Recognition of serine acetyltransferase by a nanobody

The target was serine acetyltransferase from Enterobacterales: MRTETKYKIYADFFRASRKSGIARLIKSLFQQNYVGFNYIFTLRLHNDFHAKKRNIFERICFRLLVKNLKRLQIKYGIEIPHQASIGEGLLIPHFGGIVIHPNVKIGKNCTILQGVTIGNNLFKSREDVATIGDNVTIAAGAKIVGPVTIGDNVTIGANSVVTSDIEPNCIVAGMPAKIISRKESIVLNTDYLSFDEYQKR

The starting nanobody, numbered sequentially along its chain, was: EVQLVESGGGLVQPGGSLRLSCAASGRTSSIFQMGWFRQAPGQEREFVALITWDGSYTDYSDSAKGRFTISRDNAKNTVYLQMNSLKPEDTGVYFCAAQLGLSAEELYWGQGTQVTVSS

In silico complex, binder last:
């Protein structure tokens, strides 16, 4: 497993639990409260495998991993495809009704609540979807539609509809979403080691 | 599969008004948004207006803003385009379109209705 993938899993687990270490990670995979992390862990493993040259046995294992990811998507209603580019520290506190377009790009420390949809707008662009910065929180039921840029440290309020670019360091809400506050967003459990610090250990 | 049927096109003098209708049938529960494109002879289709199926959001092209209003009637599965202060450059075939879901690959299209603005 590549060091970059190990780091992402470390950060994801820390976001979900404030814990680290393989024994604690393995325990969490059997707990009902870690469904979101279990999905993210499976997604990270899939993407690590996808990036490698594979012998015949590894190709079989990869097909099984692809099938398992699809089963988790259906079982828990978490549709984040392997093509989506998502930085470390992804947090999914609740499952159900999550739908993310494969072309989405998301920075680090994103929080995605239940019922969130990030999709295209074919009236504007065939394939273009959102590019989302670091430390963004997407509250329950929010919809992000079409090719928008969402800056760092943005909070998107529950059931909001985002159809325009959002500058960094604000809170938006409504249909369509408008800036309601310029106060700092609070993003939980981001005090994990940096990549450089992680590598020194 | 969704079918879209436009109506309300015609000939009108500059400064006049028309109201286009688009009735949707079939699997209408899958519709995320509907809207209008137009095509002048020899030109590519251009966006005019859209409305989300729940009516929460509308958007317009620059040329349509202030003159055109998109609306919907939930009971009739119908979207309307009210076109006021019409200009000769608004002439063309107006197509209704629908997007089914947020990961759709293609729009569904109606057959189009002709709008002609001429003295």
């Amino acid at each position: 497993m590549r060091t970059e993938t190990k780091y992402k899993i470390y950060a994801d687990f820390f976001r979900a639990s404030r814990k680290s270490g393989i024994a604690r990670l393995i325990k969490s995979l059997f707990q009902q409260n870690y469904v979101g992390f279990n999905y993210i862990f499976t997604l990270r493993l899939h993407n690590d495998f996808h990036a490698k040259k594979r012998n015949i046995f590894e190709r079989i294992c990869f097909r099984l991993l692809v099938k398992n990811l699809k089963r988790l998507q259906i079982k828990y209603g978490i549709e984040i495809p392997h093509q989506a580019s998502i930085g470390e520290g992804l947090l999914i506190p609740h499952f159900g009704g999550i739908v993310i377009h494969p072309n989405v790009k998301i920075g680090k420390n994103c929080t995605i609540l239940q019922g969130v949809t990030i999709g295209n707008n074919l009236f504007k662009s065939r394939e273009d979807v959102a590019t989302i910065g670091d430390n963004v929180t997407i509250a329950a039921g929010a919809k992000i539609v079409g090719p928008v840029t969402i800056g760092d440290n943005v909070t998107i309020g529950a059931n909001s509809v985002v159809t325009s670019d959002i500058e960094p360091n604000c809170i938006v809400a409504g249909m369509p979403a408008k800036i309601i506050s310029r106060k700092e967003s609070i993003v939980l459990n981001t005090d994990y080691l940096s990549f450089d610090e992680y590598q020194k250990r | 599969e969704v079918q879209l049927v436009e109506s309300g096109g015609g000939l009108v003098q500059p400064g006049g008004s028309l109201r286009l209708s688009c009735a949707a049938s079939g699997r209408t529960s899958s519709i995320f948004q509907m809207g209008w494109f137009r095509q002048a002879p020899g030109q590519e289709r251009e966006f005019v207006a859209l409305i989300t199926w729940d009516g929460s959001y509308t958007d317009y092209s620059d040329s349509a803003k202030g003159r055109f209003t998109i609306s919907r009637d939930n009971a009739k599965n119908t979207v309307y385009l009210q076109m006021n202060s019409l200009k000769p450059e608004d002439t063309g075939v107006y197509f209704c379109a629908a997007q089914l879901g947020l990961s759709a690959e293609e729009l569904y299209w109606g057959q189009g209705t002709q709008v002609t603005v001429s003295s």

All structures were computed, and every outcome came from a prediction about the interface, not from a measurement.

The first mutant, M34W in CDR1, left predicted affinity essentially unchanged. The binder's Met34 only grazed the target's Phe123, and the much larger tryptophan made no more of that contact. The starting design remained the parent sequence.

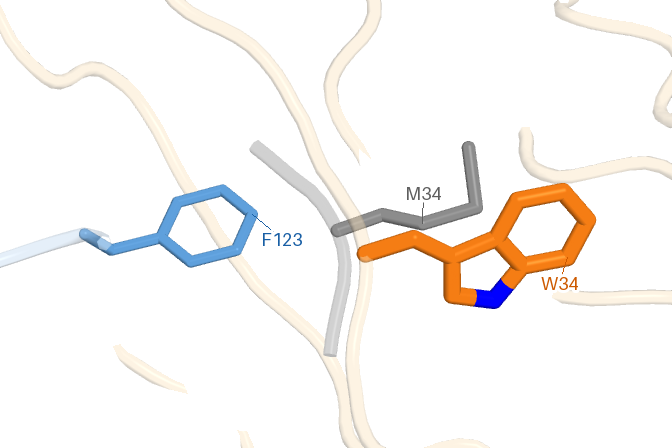
M34W near the target's Phe123, with the old side chain in gray, the new one in orange and target residues in blue. Here and below, any dashes link polar atoms that lie close in one sampled model; the text goes by what most predictions agree on, which may be fewer bonds.

Q33S, also in CDR1, gave neither a predicted gain nor a loss. The binder's Gln33 had hydrogen-bonded to the target's Asn121 and rested against Phe123, whereas the short serine kept only a faint contact with Phe123. The hydrogen bond therefore seemed dispensable, but the mutation was not adopted.

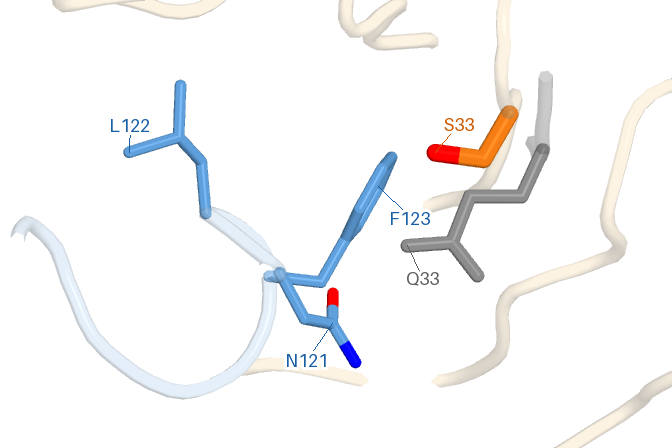
Q33S with the target's Asn121, Leu122 and Phe123.

With Q99E in CDR3, predicted affinity decreased sharply. The binder's Gln99 had formed hydrogen bonds to the backbone of the target's Asn120 and Leu122, made a further one to Asn120, and lain against Leu122. The mutant could not be placed reliably on the target. Glutamate has nearly the shape of glutamine, but it carries a charge and lacks the amide's hydrogen-bond donor, so it probably could not sustain this network.

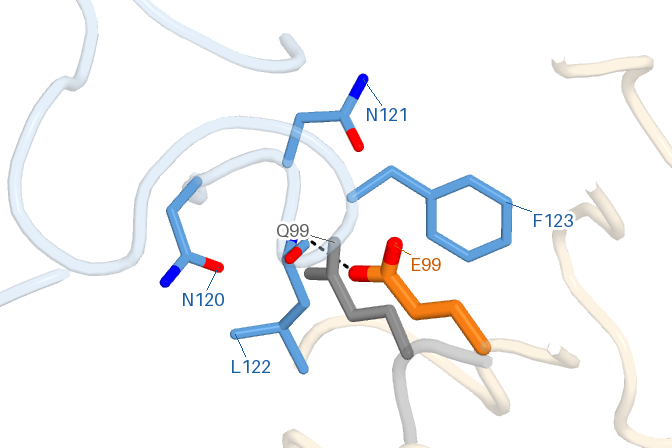
Q99E with target residues Asn120 to Phe123.

Y57K in CDR2 brought a predicted loss. The binder's Tyr57 had both contacted and hydrogen-bonded to the target's Thr163, and lysine kept only the contact. A flexible, charged side chain may have covered this surface less well than the ring did.

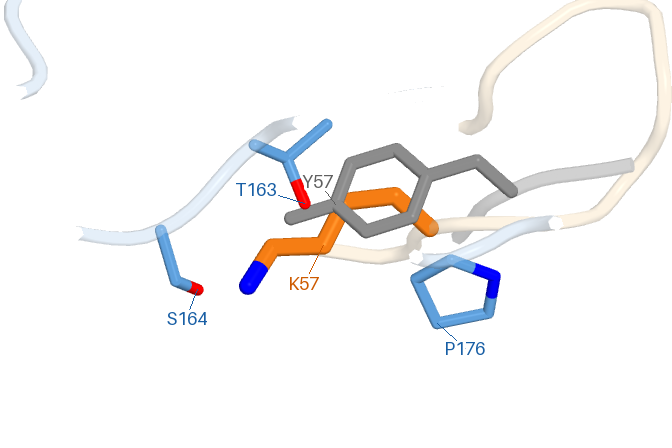
Y57K with the target's Thr163, Ser164 and Pro176.

The double mutant D59T/A97M showed a large predicted loss. In the parent sequence, Asp59 of CDR2 formed a salt bridge with the target's Lys124, and Ala97 of CDR3 sat against Phe123. Threonine removed the charge and methionine added bulk where a methyl group had fitted. Either could have been responsible, and no dependable model of the complex emerged to distinguish them.

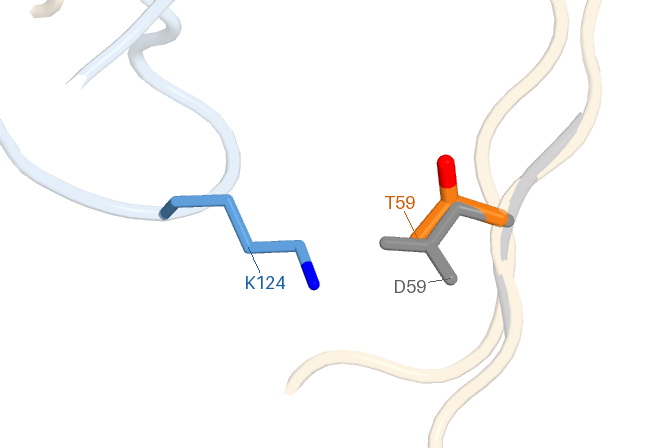
D59T, laid onto the earlier design's pose, with the target's Lys124.

Predicted affinity also decreased steeply for G35I in CDR1. The binder's Gly35 lay just within reach of the target's Phe123, and the mutant had no well-defined binding mode. A branched side chain in place of a hydrogen may have taken up space that the target's ring needed.

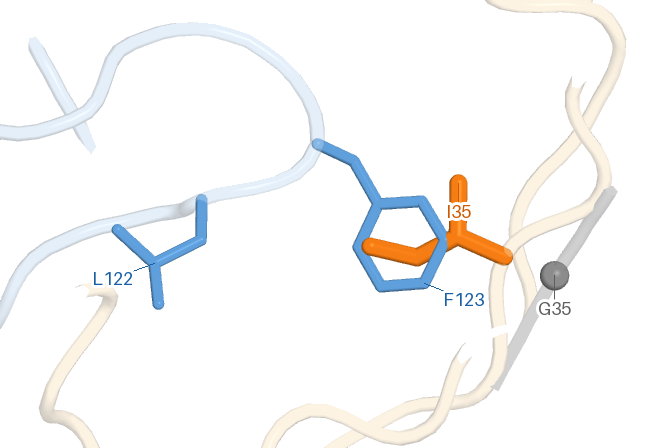
G35I, laid onto the earlier design's pose, with the target's Leu122 and Phe123.

L50M in CDR2 made no appreciable difference to predicted affinity. Methionine met the target's Phe123 as leucine had, although the binder's Phe47 lost its contact with the target's Lys124. Either nonpolar side chain appeared to serve, and the parent sequence kept its leucine.

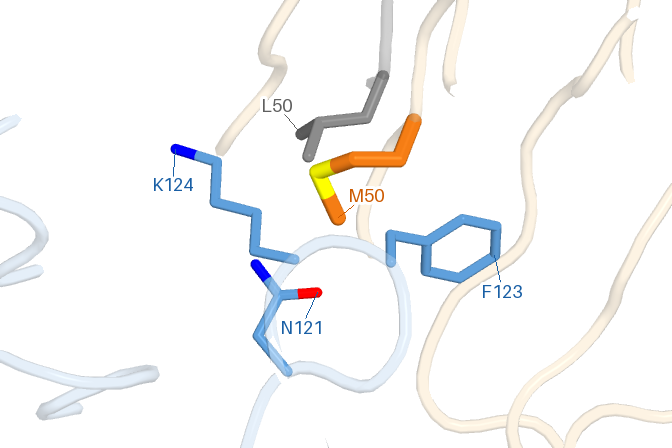
L50M with the target's Asn121, Phe123 and Lys124.

Combining Q99N and A104H in CDR3 caused a large predicted loss. The binder's Gln99 and the backbone of its Ala104 had both hydrogen-bonded to the target's Asn120, and the mutant's position on the target was uncertain. Asparagine retains the amide but is one methylene shorter and may have fallen short of its partners. Crowding by the histidine could not be excluded.

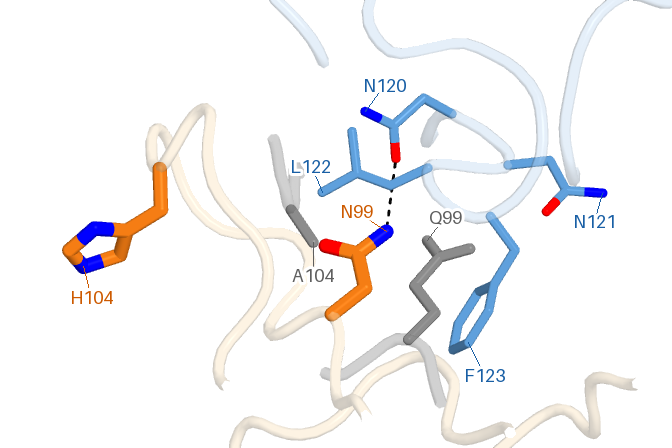
Q99N and A104H with target residues Asn120 to Phe123.

For L107I in CDR3, the result was a severe predicted loss. The binder's Leu107 had nestled against the target's Leu122 and Phe123, and the isoleucine mutant yielded no trustworthy complex. The two residues are isomers, so the likely cause was shape: isoleucine branches closer to the backbone.

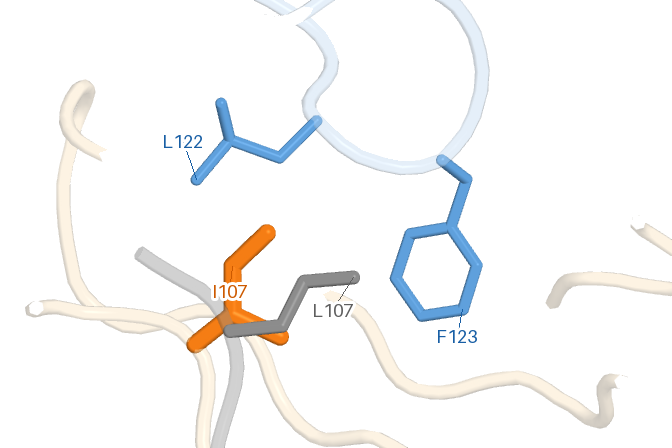
L107I, laid onto the earlier design's pose, with the target's Leu122 and Phe123.

S103M in CDR3 produced a large predicted gain. The binder's Ser103 had only brushed the target's His101 and Asn120, whereas methionine lay across the target's Val99, Ile100 and His101. Its long, flexible side chain probably buried nonpolar surface that serine could not reach. Although the contact between the binder's Phe47 and the target's Lys124 was lost, this mutant became the parent sequence.

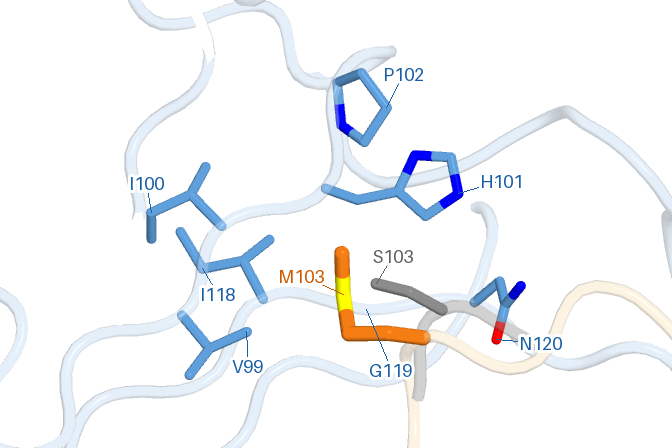
S103M with target residues Val99 to Pro102 and Ile118 to Asn120.

On that background, Q33M increased predicted affinity. The binder's residue 33 gave up its hydrogen bond to the target's Asn121 and instead made close contact with both Asn121 and Phe123. Serine had shed the same bond without benefit, which suggested that the gain came from filling the space with a nonpolar chain. Met33 joined Met103 in the parent sequence.

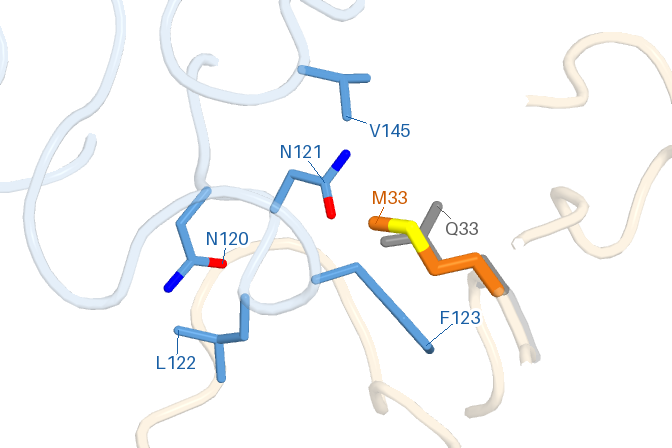
Q33M with target residues Asn120 to Phe123 and Val145.

A predicted loss followed from M33L together with A104D. The binder's Leu33 still touched the target's Asn121 and Phe123, and its Asp104 kept the backbone hydrogen bond to Asn120. The contacts thus did not explain the result, and neither mutation could be singled out.

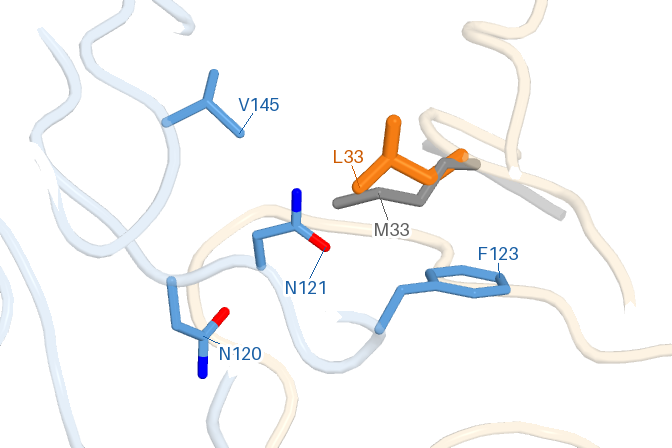
M33L with the target's Asn120, Asn121, Phe123 and Val145.

L102F in CDR3 decreased predicted affinity greatly. In the current parent sequence, Leu102 lay against the target's Thr117, Lys143 and Val145. Phenylalanine kept Thr117 but exchanged the other two for the target's Val99 and Gly119. The backbone hydrogen bond between this residue and the target's Asn120 survived, and the binder's Glu105 gained a backbone hydrogen bond to the target's Arg126. Even so, the rigid ring apparently fitted less well than leucine.

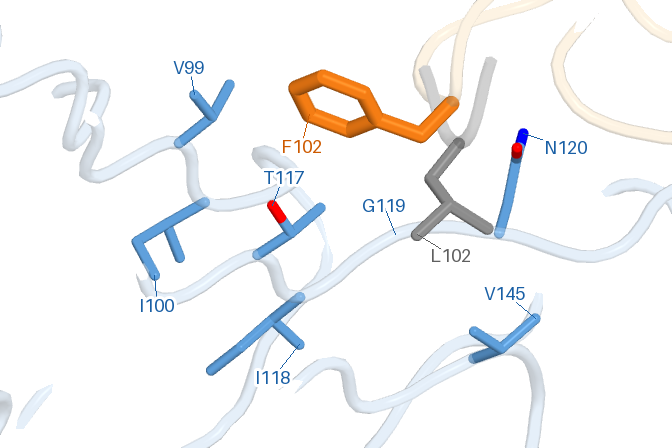
L102F with the target's Val99, Ile100, Thr117 to Asn120 and Val145.

The CDR3 pair M103H/E106M led to a large predicted loss. Histidine touched the target's His101 and Pro102 but gave up the contact that methionine had made with the target's Val99. The binder's Leu102 also parted from the target's Lys143 and Val145, while its residue 106 stayed on the fringe of Leu122. These changes pointed toward position 103, although the two mutations were not separated.

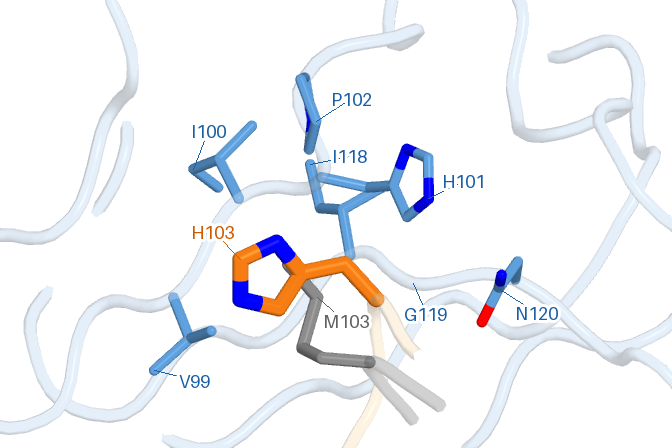
M103H with target residues Val99 to Pro102 and Ile118 to Asn120.

When Q99E was made in the parent sequence carrying Met33 and Met103, predicted affinity again decreased sharply. This time a complex could be modelled. The binder's Glu99 touched the target's Asn121 and Leu122 and kept the hydrogen bond to the Leu122 backbone, but the bonds to Asn120 were gone. Elsewhere, the binder's Met33 reached the target's Val145 and its Leu102 left Lys143. The missing bonds supported the inference that Asn120 needed the glutamine amide as a partner.

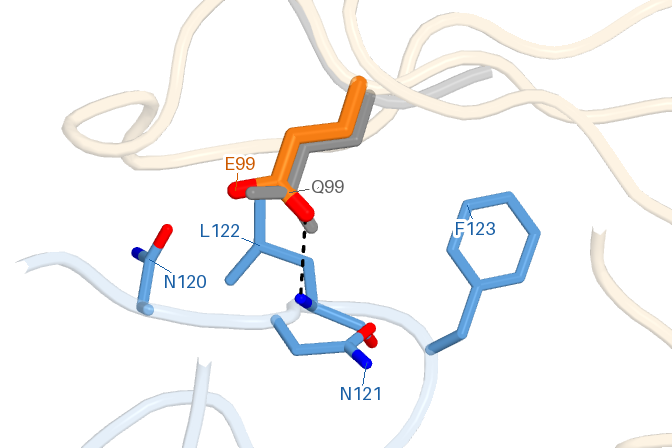
Q99E with the target's Asn120, Asn121, Leu122 and Phe123.

F32Y in CDR1 and Y57I in CDR2 together gave a predicted gain. The binder's Phe32 had rested on the target's Val145, whereas tyrosine only skimmed Lys143, Val145 and Val161. The binder's Tyr57 by then touched only the target's Thr163, but isoleucine reached Val161, Thr163, Met175 and Pro176, while the neighboring Ser56 lost its contact with Met175. A branched hydrocarbon plausibly suited this largely nonpolar patch better than tyrosine or lysine, though its effect was not isolated from that of F32Y. Both mutations entered the parent sequence.

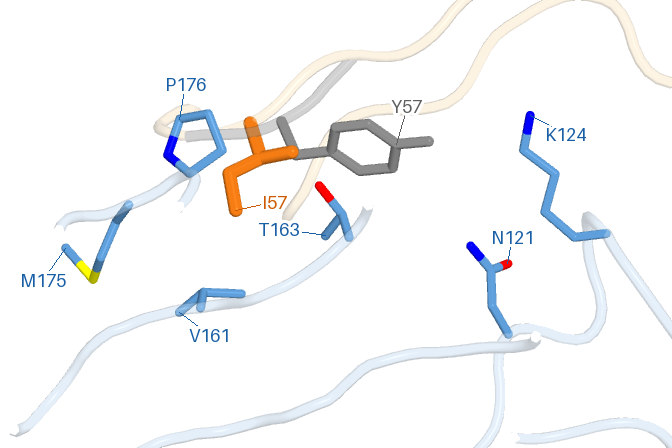
Y57I with the target's Asn121, Lys124, Val161, Thr163, Met175 and Pro176.

Q99T resulted in a large predicted loss. The mutant lacked a convincing placement on the target, so no new contacts could be assigned. Threonine is short and has no amide, and it presumably could not bridge the target's Asn120 and Leu122 as the binder's Gln99 had.

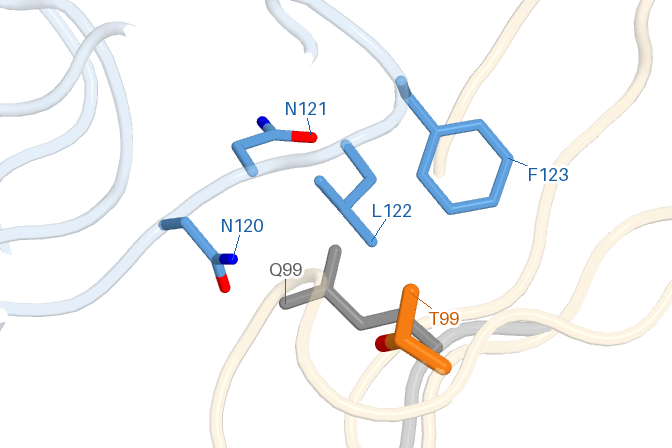
Q99T, laid onto the earlier design's pose, with target residues Asn120 to Phe123.

The best design carried F32Y, Q33M, Y57I and S103M. It had a confidently modelled interface and showed a large predicted gain over the starting nanobody.

Its sequence was: EVQLVESGGGLVQPGGSLRLSCAASGRTSSIYMMGWFRQAPGQEREFVALITWDGSITDYSDSAKGRFTISRDNAKNTVYLQMNSLKPEDTGVYFCAAQLGLMAEELYWGQGTQVTVSS

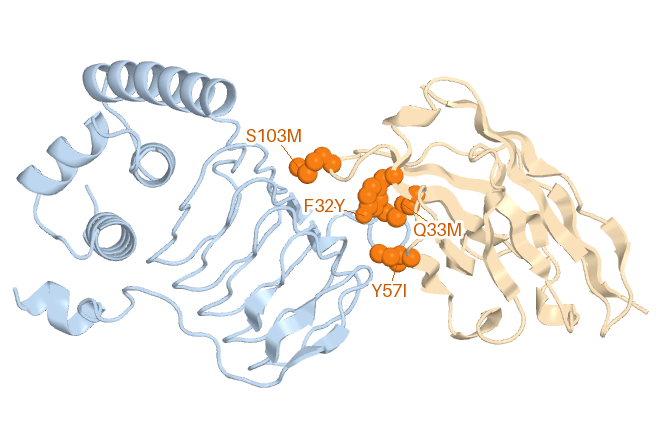
The final complex, with the target in pale blue, the binder in pale orange and the side chains that differ from the start as orange spheres.

Overall, the predictions favored a binder that gripped the target's loop from Asn120 to Lys124. The target's Phe123 was enclosed by the binder's Met33, Phe37, Phe47, Leu50, Ala97 and Leu107, a nonpolar lining that tolerated methionine at 50 but not isoleucine at 35 or 107. Polar recognition rested on the binder's Gln99, which no tested replacement matched, and on backbone hydrogen bonds from its residues 102 and 104 to the target's Asn120. The binder's Asp59 paired with the target's Lys124, although its importance was never tested alone.

Around this core, the predictions favored aliphatic side chains: methionine at binder position 103 against the target's Val99 to His101, leucine at 102 against Thr117, Lys143 and Val145, and probably isoleucine at 57 against Val161, Thr163, Met175 and Pro176. They disfavored a charged or shortened residue at binder position 99, phenylalanine at 102, lysine at 57, and added bulk at the glycine beside the target's Phe123.